# Mutating a nanobody against a NADAR family protein

The target is a NADAR family protein from Actinomycetes.

Target sequence: MEGEVYPSVEHAYWALSAAEAADRTRIRQAPSAREARERGGRARRRADWPRLRLAVMAALLRAKFTQHPALAEVLVSTGEAPISYTGAAESPFWRDAPGGAGRNWTGRLLEVVRAELLLRRSGPVPP

Starting nanobody sequence: QVQLQESGGGLVQPGGSLRLSCAASGDIDDFYVMGWYRQAPGHQRELVAVKIDDGRANYTESVKGRFTISRDNARKMVYLQMNSLKPEDTAVYYCNAYDNGDIVNFDDIEDYWGQGTQVTVSS

Structure prediction before any mutation:
């Protein structure tokens, strides 16, 4: 995943978002996911980040559930239920918001990864 | 430190039964999900069964109806009851546990593994 080892999705997301190499190092070295988010929030963003962030998160979530099959089972166990992320610190791009104002991309990507896991279990799709 | 220790492996004839146990020790009170993996020679380690803290269980297709995972949270134990054993069940079985598990949570993932216990089903 980008050639770097990251302790958590938060570490990877924020480090990859940072414009300056020094900030990427500080974020990567954070002792916890919470500290990585805090350091990441203070760092200057890459100019192209709005164009990249969705694909980066998708790759990170796929990697998480590939590396942790037991957590993949938890994700699949949610069936077809809508997944909503409502974290208070997240932007409306990533979270659901009251009155349907948020775009909930975190939840939408998890639904995509859930479906991809089910497809892999079904085997080849007949012609 | 959290440690997982498997026991209950051994040699059994086809059609026989074994019960694997996994004891957790250390300063962890609960696990979100616990499970069993197995690895046969020349194969990748594969998930066999999981037990989620809300009571749900899932099994790989090849063991459904034959294996049952259960937990005793008071004793910090997880078990795998294996019935109707087949030669293809021969593998090293590993206990695995996660101490957090909100699937939308991007926090640090802390998982734990045992050393493995050998199960041999010889025809």
């Amino acid at each position: 995943m980008e050639g770097e080892v990251y302790p958590s999705v938060e570490h990877a997301y924020w480090a990859l978002s940072a414009a300056e190499a020094a900030d990427r190092t500080r974020i990567r070295q954070a002792p916890s996911a919470r500290e990585a988010r805090e350091r990441g929030g203070r760092a200057r963003r890459r100019a192209d980040w709005p164009r990249l962030r969705l694909a980066v998160m998708a790759a990170l979530l796929r990697a998480k559930f590939t590396q942790h099959p037991a957590l993949a089972e938890v994700l699949v166990s949610t069936g077809e239920a809508p997944i909503s992320y409502t974290g208070a610190a997240e932007s409306p791009f990533w979270r659901d918001a009251p009155g349907g104002a948020g775009r909930n991309w975190t939840g939408r990507l998890l639904e995509v990864v859930r479906a991809e896991l089910l497809l892999r279990r079904s085997g080849p799709v007949p012609p | 430190q959290v440690q997982l220790q498997e026991s209950g492996g051994g040699l059994v004839q086809p059609g026989g039964s074994l019960r694997l146990s996994c004891a957790a020790s250390g300063d962890i009170d609960d696990f979100y999900v616990m499970g069993w993996y197995r690895q046969a020679p020349g194969h990748q380690r594969e998930l066999v069964a999981v037990k989620i803290d809300d009571g749900r269980a899932n099994y790989t297709e090849s063991v459904k109806g034959r294996f049952t995972i259960s937990r005793d949270n008071a004793r910090k134990m997880v078990y795998l009851q294996m019935n109707s054993l087949k030669p293809e069940d021969t593998a090293v079985y590993y206990c695995n546990a996660y101490d957090n598990g909100d699937i939308v949570n991007f926090d640090d993932i802390e998982d734990y593994w045992g050393q493995g216990t050998q199960v041999t089903v010889s025809s």

All structures and binding changes here come from a model that predicts each complex and judges its interface; none is measured.

## Round 1: Asn58→Arg and Val104→Phe

What happens when the nanobody takes Asn58→Arg in CDR2 and Val104→Phe in CDR3? The pair is predicted to improve binding, and this design becomes the incumbent, the best so far.

Asn58's hydrogen bond to target Glu73 becomes a salt bridge, although the arginine also approaches the target's positive Arg121. Phe104 keeps valine's contacts with target Tyr85 and Leu110 and reaches Ile83 too. Charge pairing or fuller hydrophobic packing could be responsible, but neither is isolated.

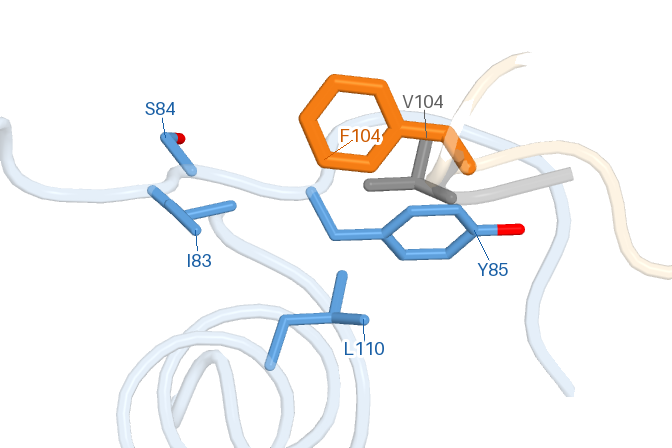
Val104→Phe, with the old side chain gray, the new one orange, and target Ile83, Ser84, Tyr85 and Leu110 blue. Each close-up shows one of several predicted models, with close polar atoms joined by dashes; the text goes by what most predictions agree on, which may be fewer bonds.

## Round 2: Tyr98→Met

How does Tyr98→Met, which swaps a ring for a flexible chain in CDR3, fare? It is computed to be unfavorable, so tyrosine stays.

Tyr98 hydrogen-bonds to target His68 and rests against His68, Ala70 and Leu71. Methionine retains only Leu71, suggesting that this site suits a broad ring with a polar tip.

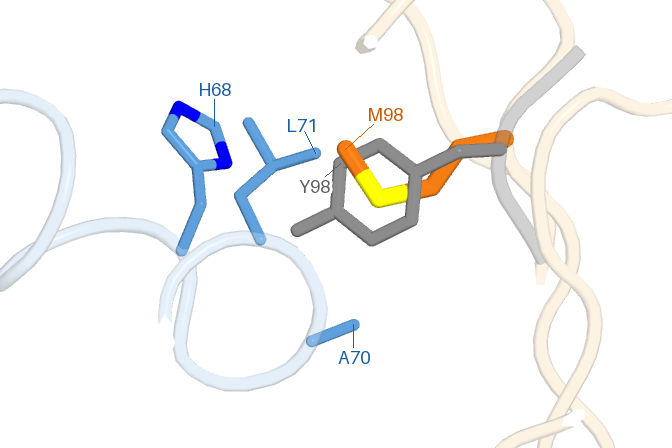
Tyr98→Met beside target His68, Ala70 and Leu71.

## Round 3: Val33→Ile and Gly101→Thr

What about adding bulk with Val33→Ile in CDR1 and Gly101→Thr in CDR3? Predicted binding is essentially unchanged, and neither mutation is kept.

Ile33 extends valine's contact with target Val74 to Ala70 and Leu71. Gly101 grazes target Leu71, whereas threonine finds no lasting partner. Other contacts come and go, so gains and losses may cancel.

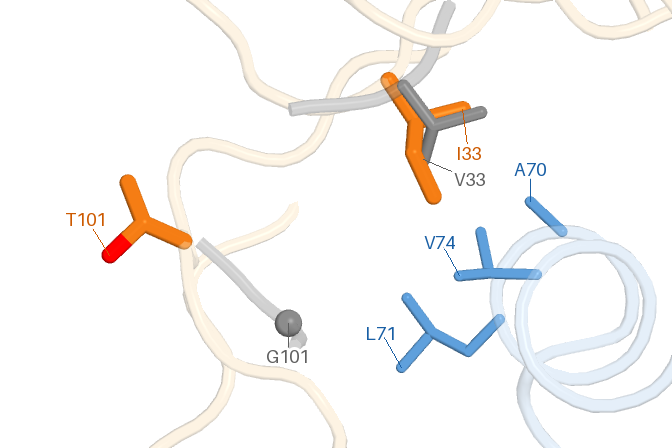
Val33→Ile and Gly101→Thr with target Ala70, Leu71 and Val74.

## Round 4: Asp111→Glu

What does lengthening an acidic CDR3 side chain, Asp111→Glu, do? The modelled interaction gets stronger, and Glu111 joins the incumbent.

Both side chains merely brush target His68. Elsewhere, the nanobody's Ile103 trades target Phe65 for Leu110. These contacts offer no clear explanation for the gain.

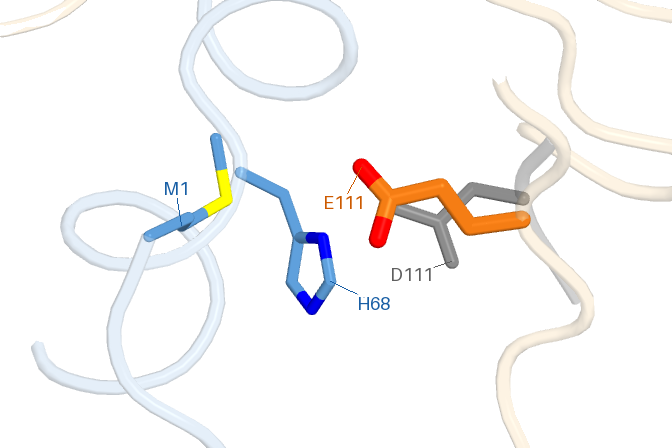
Asp111→Glu with target Met1 and His68.

## Round 5: Asn105→Arg and Glu111→Asn

What if CDR3 becomes more positive through Asn105→Arg and Glu111→Asn? Together they are predicted to weaken binding, and the incumbent stands.

Asn105's backbone hydrogen-bonds to target Lys64, while arginine only skims Lys64 and Tyr85. Position 111 stays in marginal contact with target His68. The lost bond is a plausible cause, but removing Glu111 may also matter.

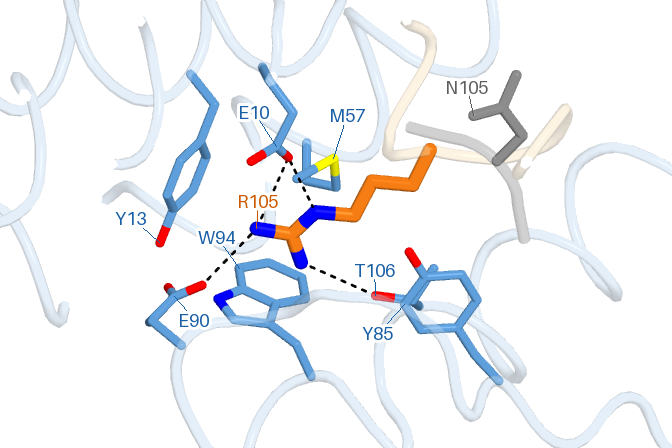
Asn105→Arg, with the old binder overlaid on the new pose, among target residues including Glu10, Tyr85 and Trp94.

## Round 6: Ile103→Val

How does the interface respond when Ile103→Val trims a carbon from CDR3? The variant is less likely to bind, by the model, and is dropped.

Ile103 nestles among target Val74, Leu75, Ile83 and Leu110. Valine keeps Val74 and Leu75 but exchanges the others for Phe65 and Leu71. The nanobody's Phe106 also loses its backbone hydrogen bond with target Val9, so the shorter side chain may change how the loop sits.

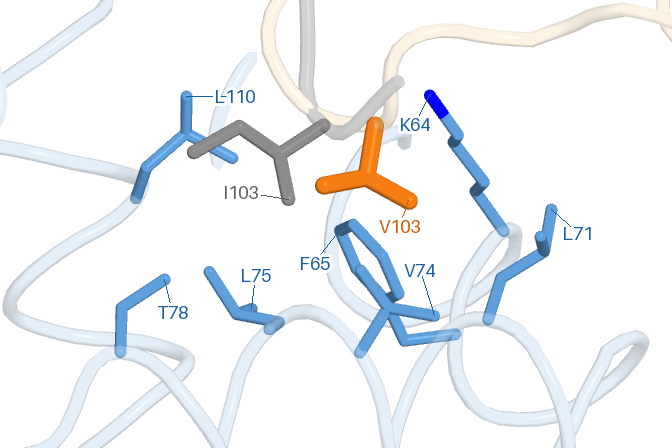
Ile103→Val among target residues including Phe65, Leu71, Val74, Leu75 and Leu110.

## Round 7: Asp107→Lys

What follows from reversing a CDR3 charge with Asp107→Lys? It is predicted to impair binding severely and is rejected.

Asp107 touches target Ala33 and lies near the negative Glu10, so a positive charge might seem attractive. But lysine ends up near the target's positive Arg37, and nanobody residues 103 and 104 lose hydrophobic contacts. Repulsion from Arg37 may unsettle the loop.

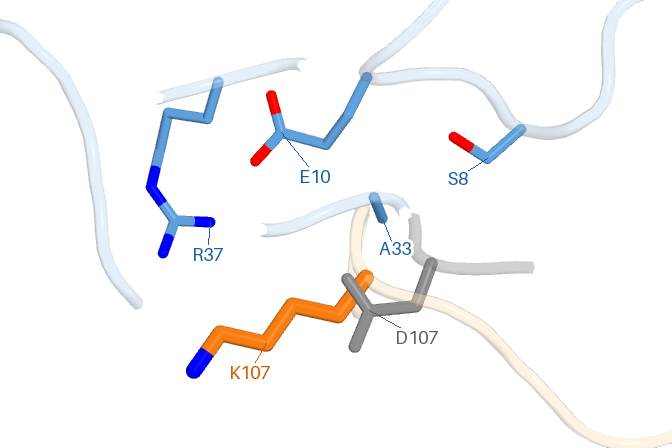
Asp107→Lys with target Ser8, Glu10, Ala33 and Arg37.

## Round 8: Tyr32→Phe and Ile103→Tyr

Where do Tyr32→Phe in CDR1 and Ile103→Tyr in CDR3 lead? The modelled interaction gets much weaker, and both are discarded.

Position 32 meets target Val74 with either ring. Tyr103 also keeps Val74, but gives up target Leu75, Ile83 and Leu110. A bulky, polar-tipped ring probably fits this hydrophobic patch poorly, though the pairing leaves the cause uncertain.

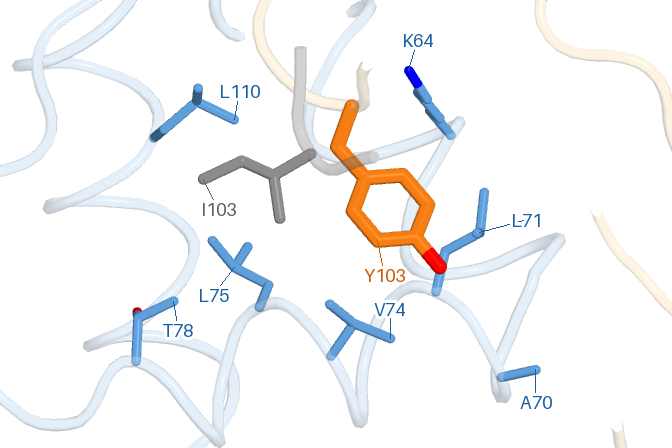
Ile103→Tyr among target residues including Val74, Leu75 and Leu110.

## Round 9: Tyr98→Met

How does Tyr98→Met behave now that the incumbent carries Glu111? It is again predicted to weaken binding and is set aside.

This time methionine reaches target His68 as well as Leu71, but it still lacks tyrosine's hydrogen bond and its contact with target Ala70. Simply touching the histidine appears insufficient.

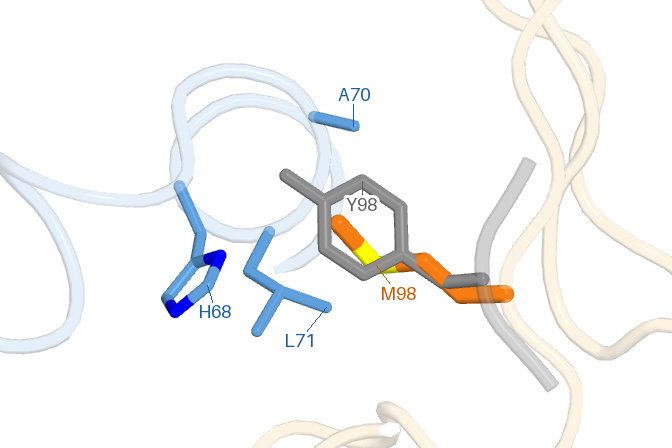
Tyr98→Met near target His68, Ala70 and Leu71.

## Round 10: Ile109→Ala

What comes of reducing a CDR3 side chain to a methyl group with Ile109→Ala? The mutation is computed to be unfavorable, so isoleucine remains.

Ile109 lies against target Lys64 and His68, while alanine holds no consistent contact. The nanobody's Ile103 also loses target Leu75, Ile83 and Leu110, which suggests that Ile109 helps brace the loop.

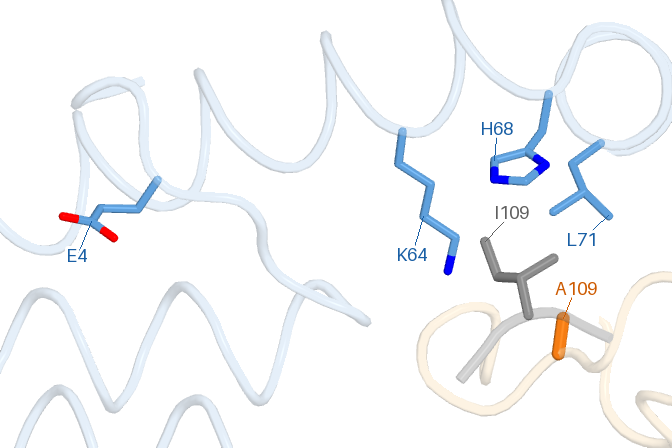
Ile109→Ala with target Glu4, Lys64, His68 and Leu71.

## Round 11: Ile103→Val and Phe106→Tyr

What if Ile103→Val is paired with Phe106→Tyr in the same loop? The design is far less likely to bind, by the model, and the incumbent holds.

Phe106 forms backbone-to-backbone hydrogen bonds with target Val9 and Glu10 and contacts Val9, Leu61 and Thr106. Tyrosine loses those bonds and Leu61, leaning on Glu10 and Met57 instead. Val103 again misses target Ile83 and Leu110. Since valine alone costs less, the added hydroxyl probably contributes, at least in this pairing.

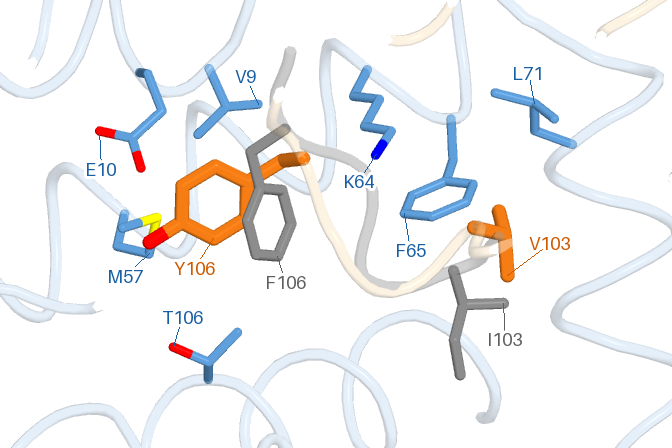
Phe106→Tyr and Ile103→Val among target residues including Val9, Glu10, Met57 and Phe65.

## Round 12: Ile103→Leu

What does moving a branch at constant size, Ile103→Leu, do? It is predicted to impair binding and is not adopted.

Leucine keeps target Val74 and Leu75 but loses Ile83 and Leu110, and the backbone bond between nanobody Phe106 and target Val9 disappears. Shape seems to matter here, beyond hydrophobicity.

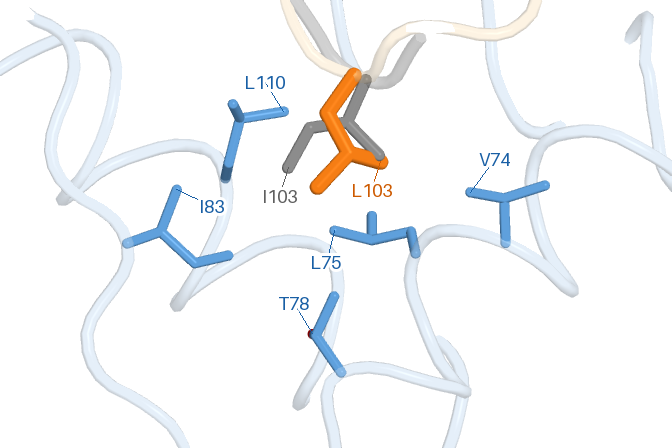
Ile103→Leu with target Val74, Leu75, Thr78, Ile83 and Leu110.

## Round 13: Asp107→Gly

And if Asp107→Gly removes a CDR3 side chain altogether? This is predicted to strengthen binding, and Gly107 enters the incumbent.

Glycine only grazes target Ser8, Glu10 and Ala33, while the neighbouring nanobody Asp108 settles against Ala33. Going neutral plausibly relieves repulsion from target Glu10 without provoking Arg37, as lysine may. Glycine's backbone freedom could also help.

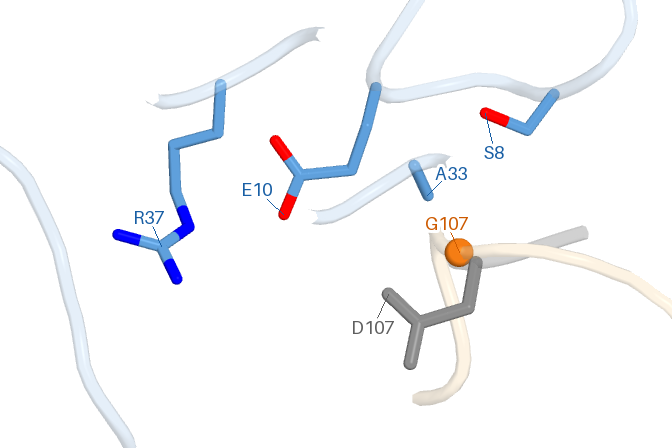
Asp107→Gly with target Ser8, Glu10, Ala33 and Arg37.

## Round 14: Glu111→Thr

How does removing another CDR3 charge, through Glu111→Thr, turn out? The modelled interaction gets weaker, so glutamate is retained.

Glu111's faint contact with target His68 disappears, and target Ala70 meets nanobody Val50 in place of Leu47. Such small shifts leave the result largely unexplained.

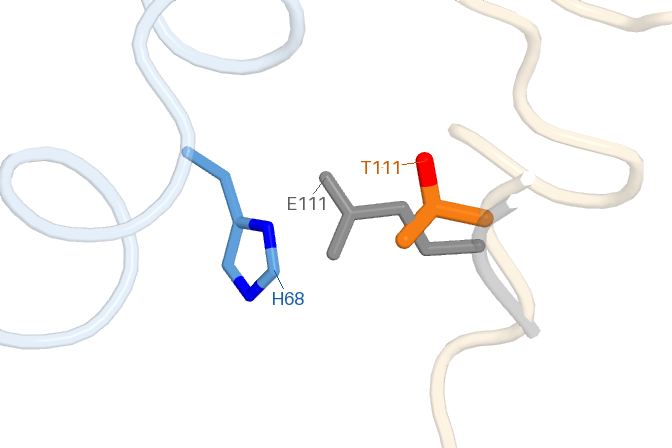
Glu111→Thr with target His68.

## Round 15: Tyr98→Trp

What does a larger ring in CDR3, Tyr98→Trp, bring? It is computed to be strongly unfavorable, and tyrosine stays.

Tryptophan touches target His68 and Leu71 but loses the hydrogen bond and Ala70. The nanobody's Ile109 also parts from His68, perhaps through crowding. Like methionine, tryptophan seems unable to match tyrosine's combination of fit and hydrogen bonding.

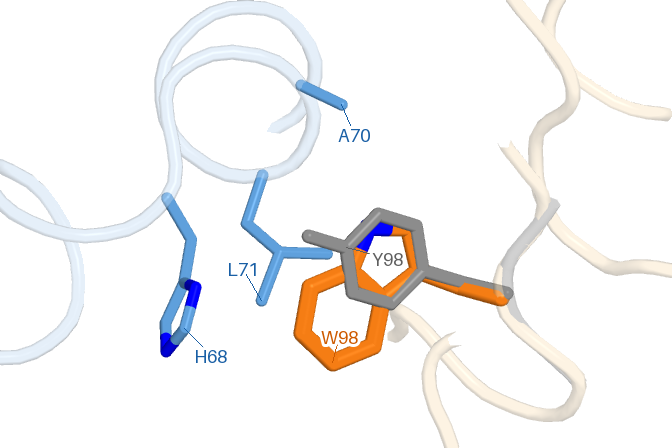
Tyr98→Trp beside target His68, Ala70 and Leu71.

## What does this target want from a binder?

The best design carries Asn58→Arg, Val104→Phe, Asp107→Gly and Asp111→Glu. It is predicted to bind far better than the start, and its interface is modelled with confidence.

Final sequence: QVQLQESGGGLVQPGGSLRLSCAASGDIDDFYVMGWYRQAPGHQRELVAVKIDDGRARYTESVKGRFTISRDNARKMVYLQMNSLKPEDTAVYYCNAYDNGDIFNFGDIEEYWGQGTQVTVSS

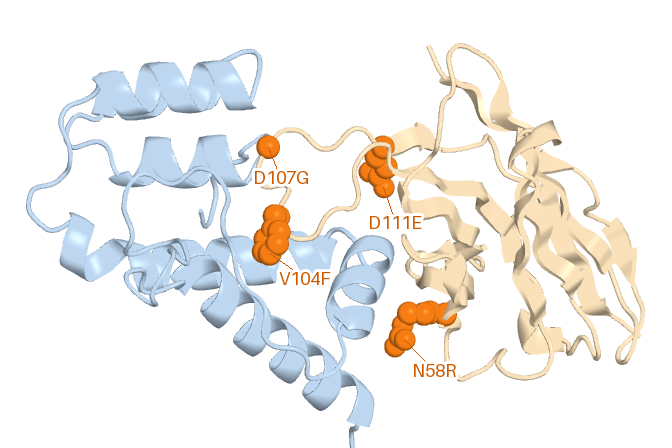
The final complex, with the target pale blue, the binder pale orange and side chains that differ from the start as orange spheres.

The predictions favor a closely fitted, hydrophobic CDR3. Ile103 and Phe104 cover the target patch around Ile83 and Leu110, Phe106 contacts target Leu61 while bonding to the backbone of Val9 and Glu10, and Ile109 rests on target Lys64 and His68.

They also favor polar anchors from the nanobody: Tyr98 to target His68, the Asn105 backbone to target Lys64, and Arg58 to target Glu73, although Arg58 and Phe104 are only tested together. The unvaried nanobody residues Tyr37, Arg56 and Asp108 add hydrogen bonds to the target's backbone. At the margins, the model prefers glycine at 107 and, for unclear reasons, glutamate at 111.

The predictions argue against methionine or tryptophan at nanobody position 98, reshaping Ile103, shortening Ile109, lysine at 107 and probably tyrosine at 106. At the hydrophobic positions, they favor side chains that match the target's shape as well as its chemistry.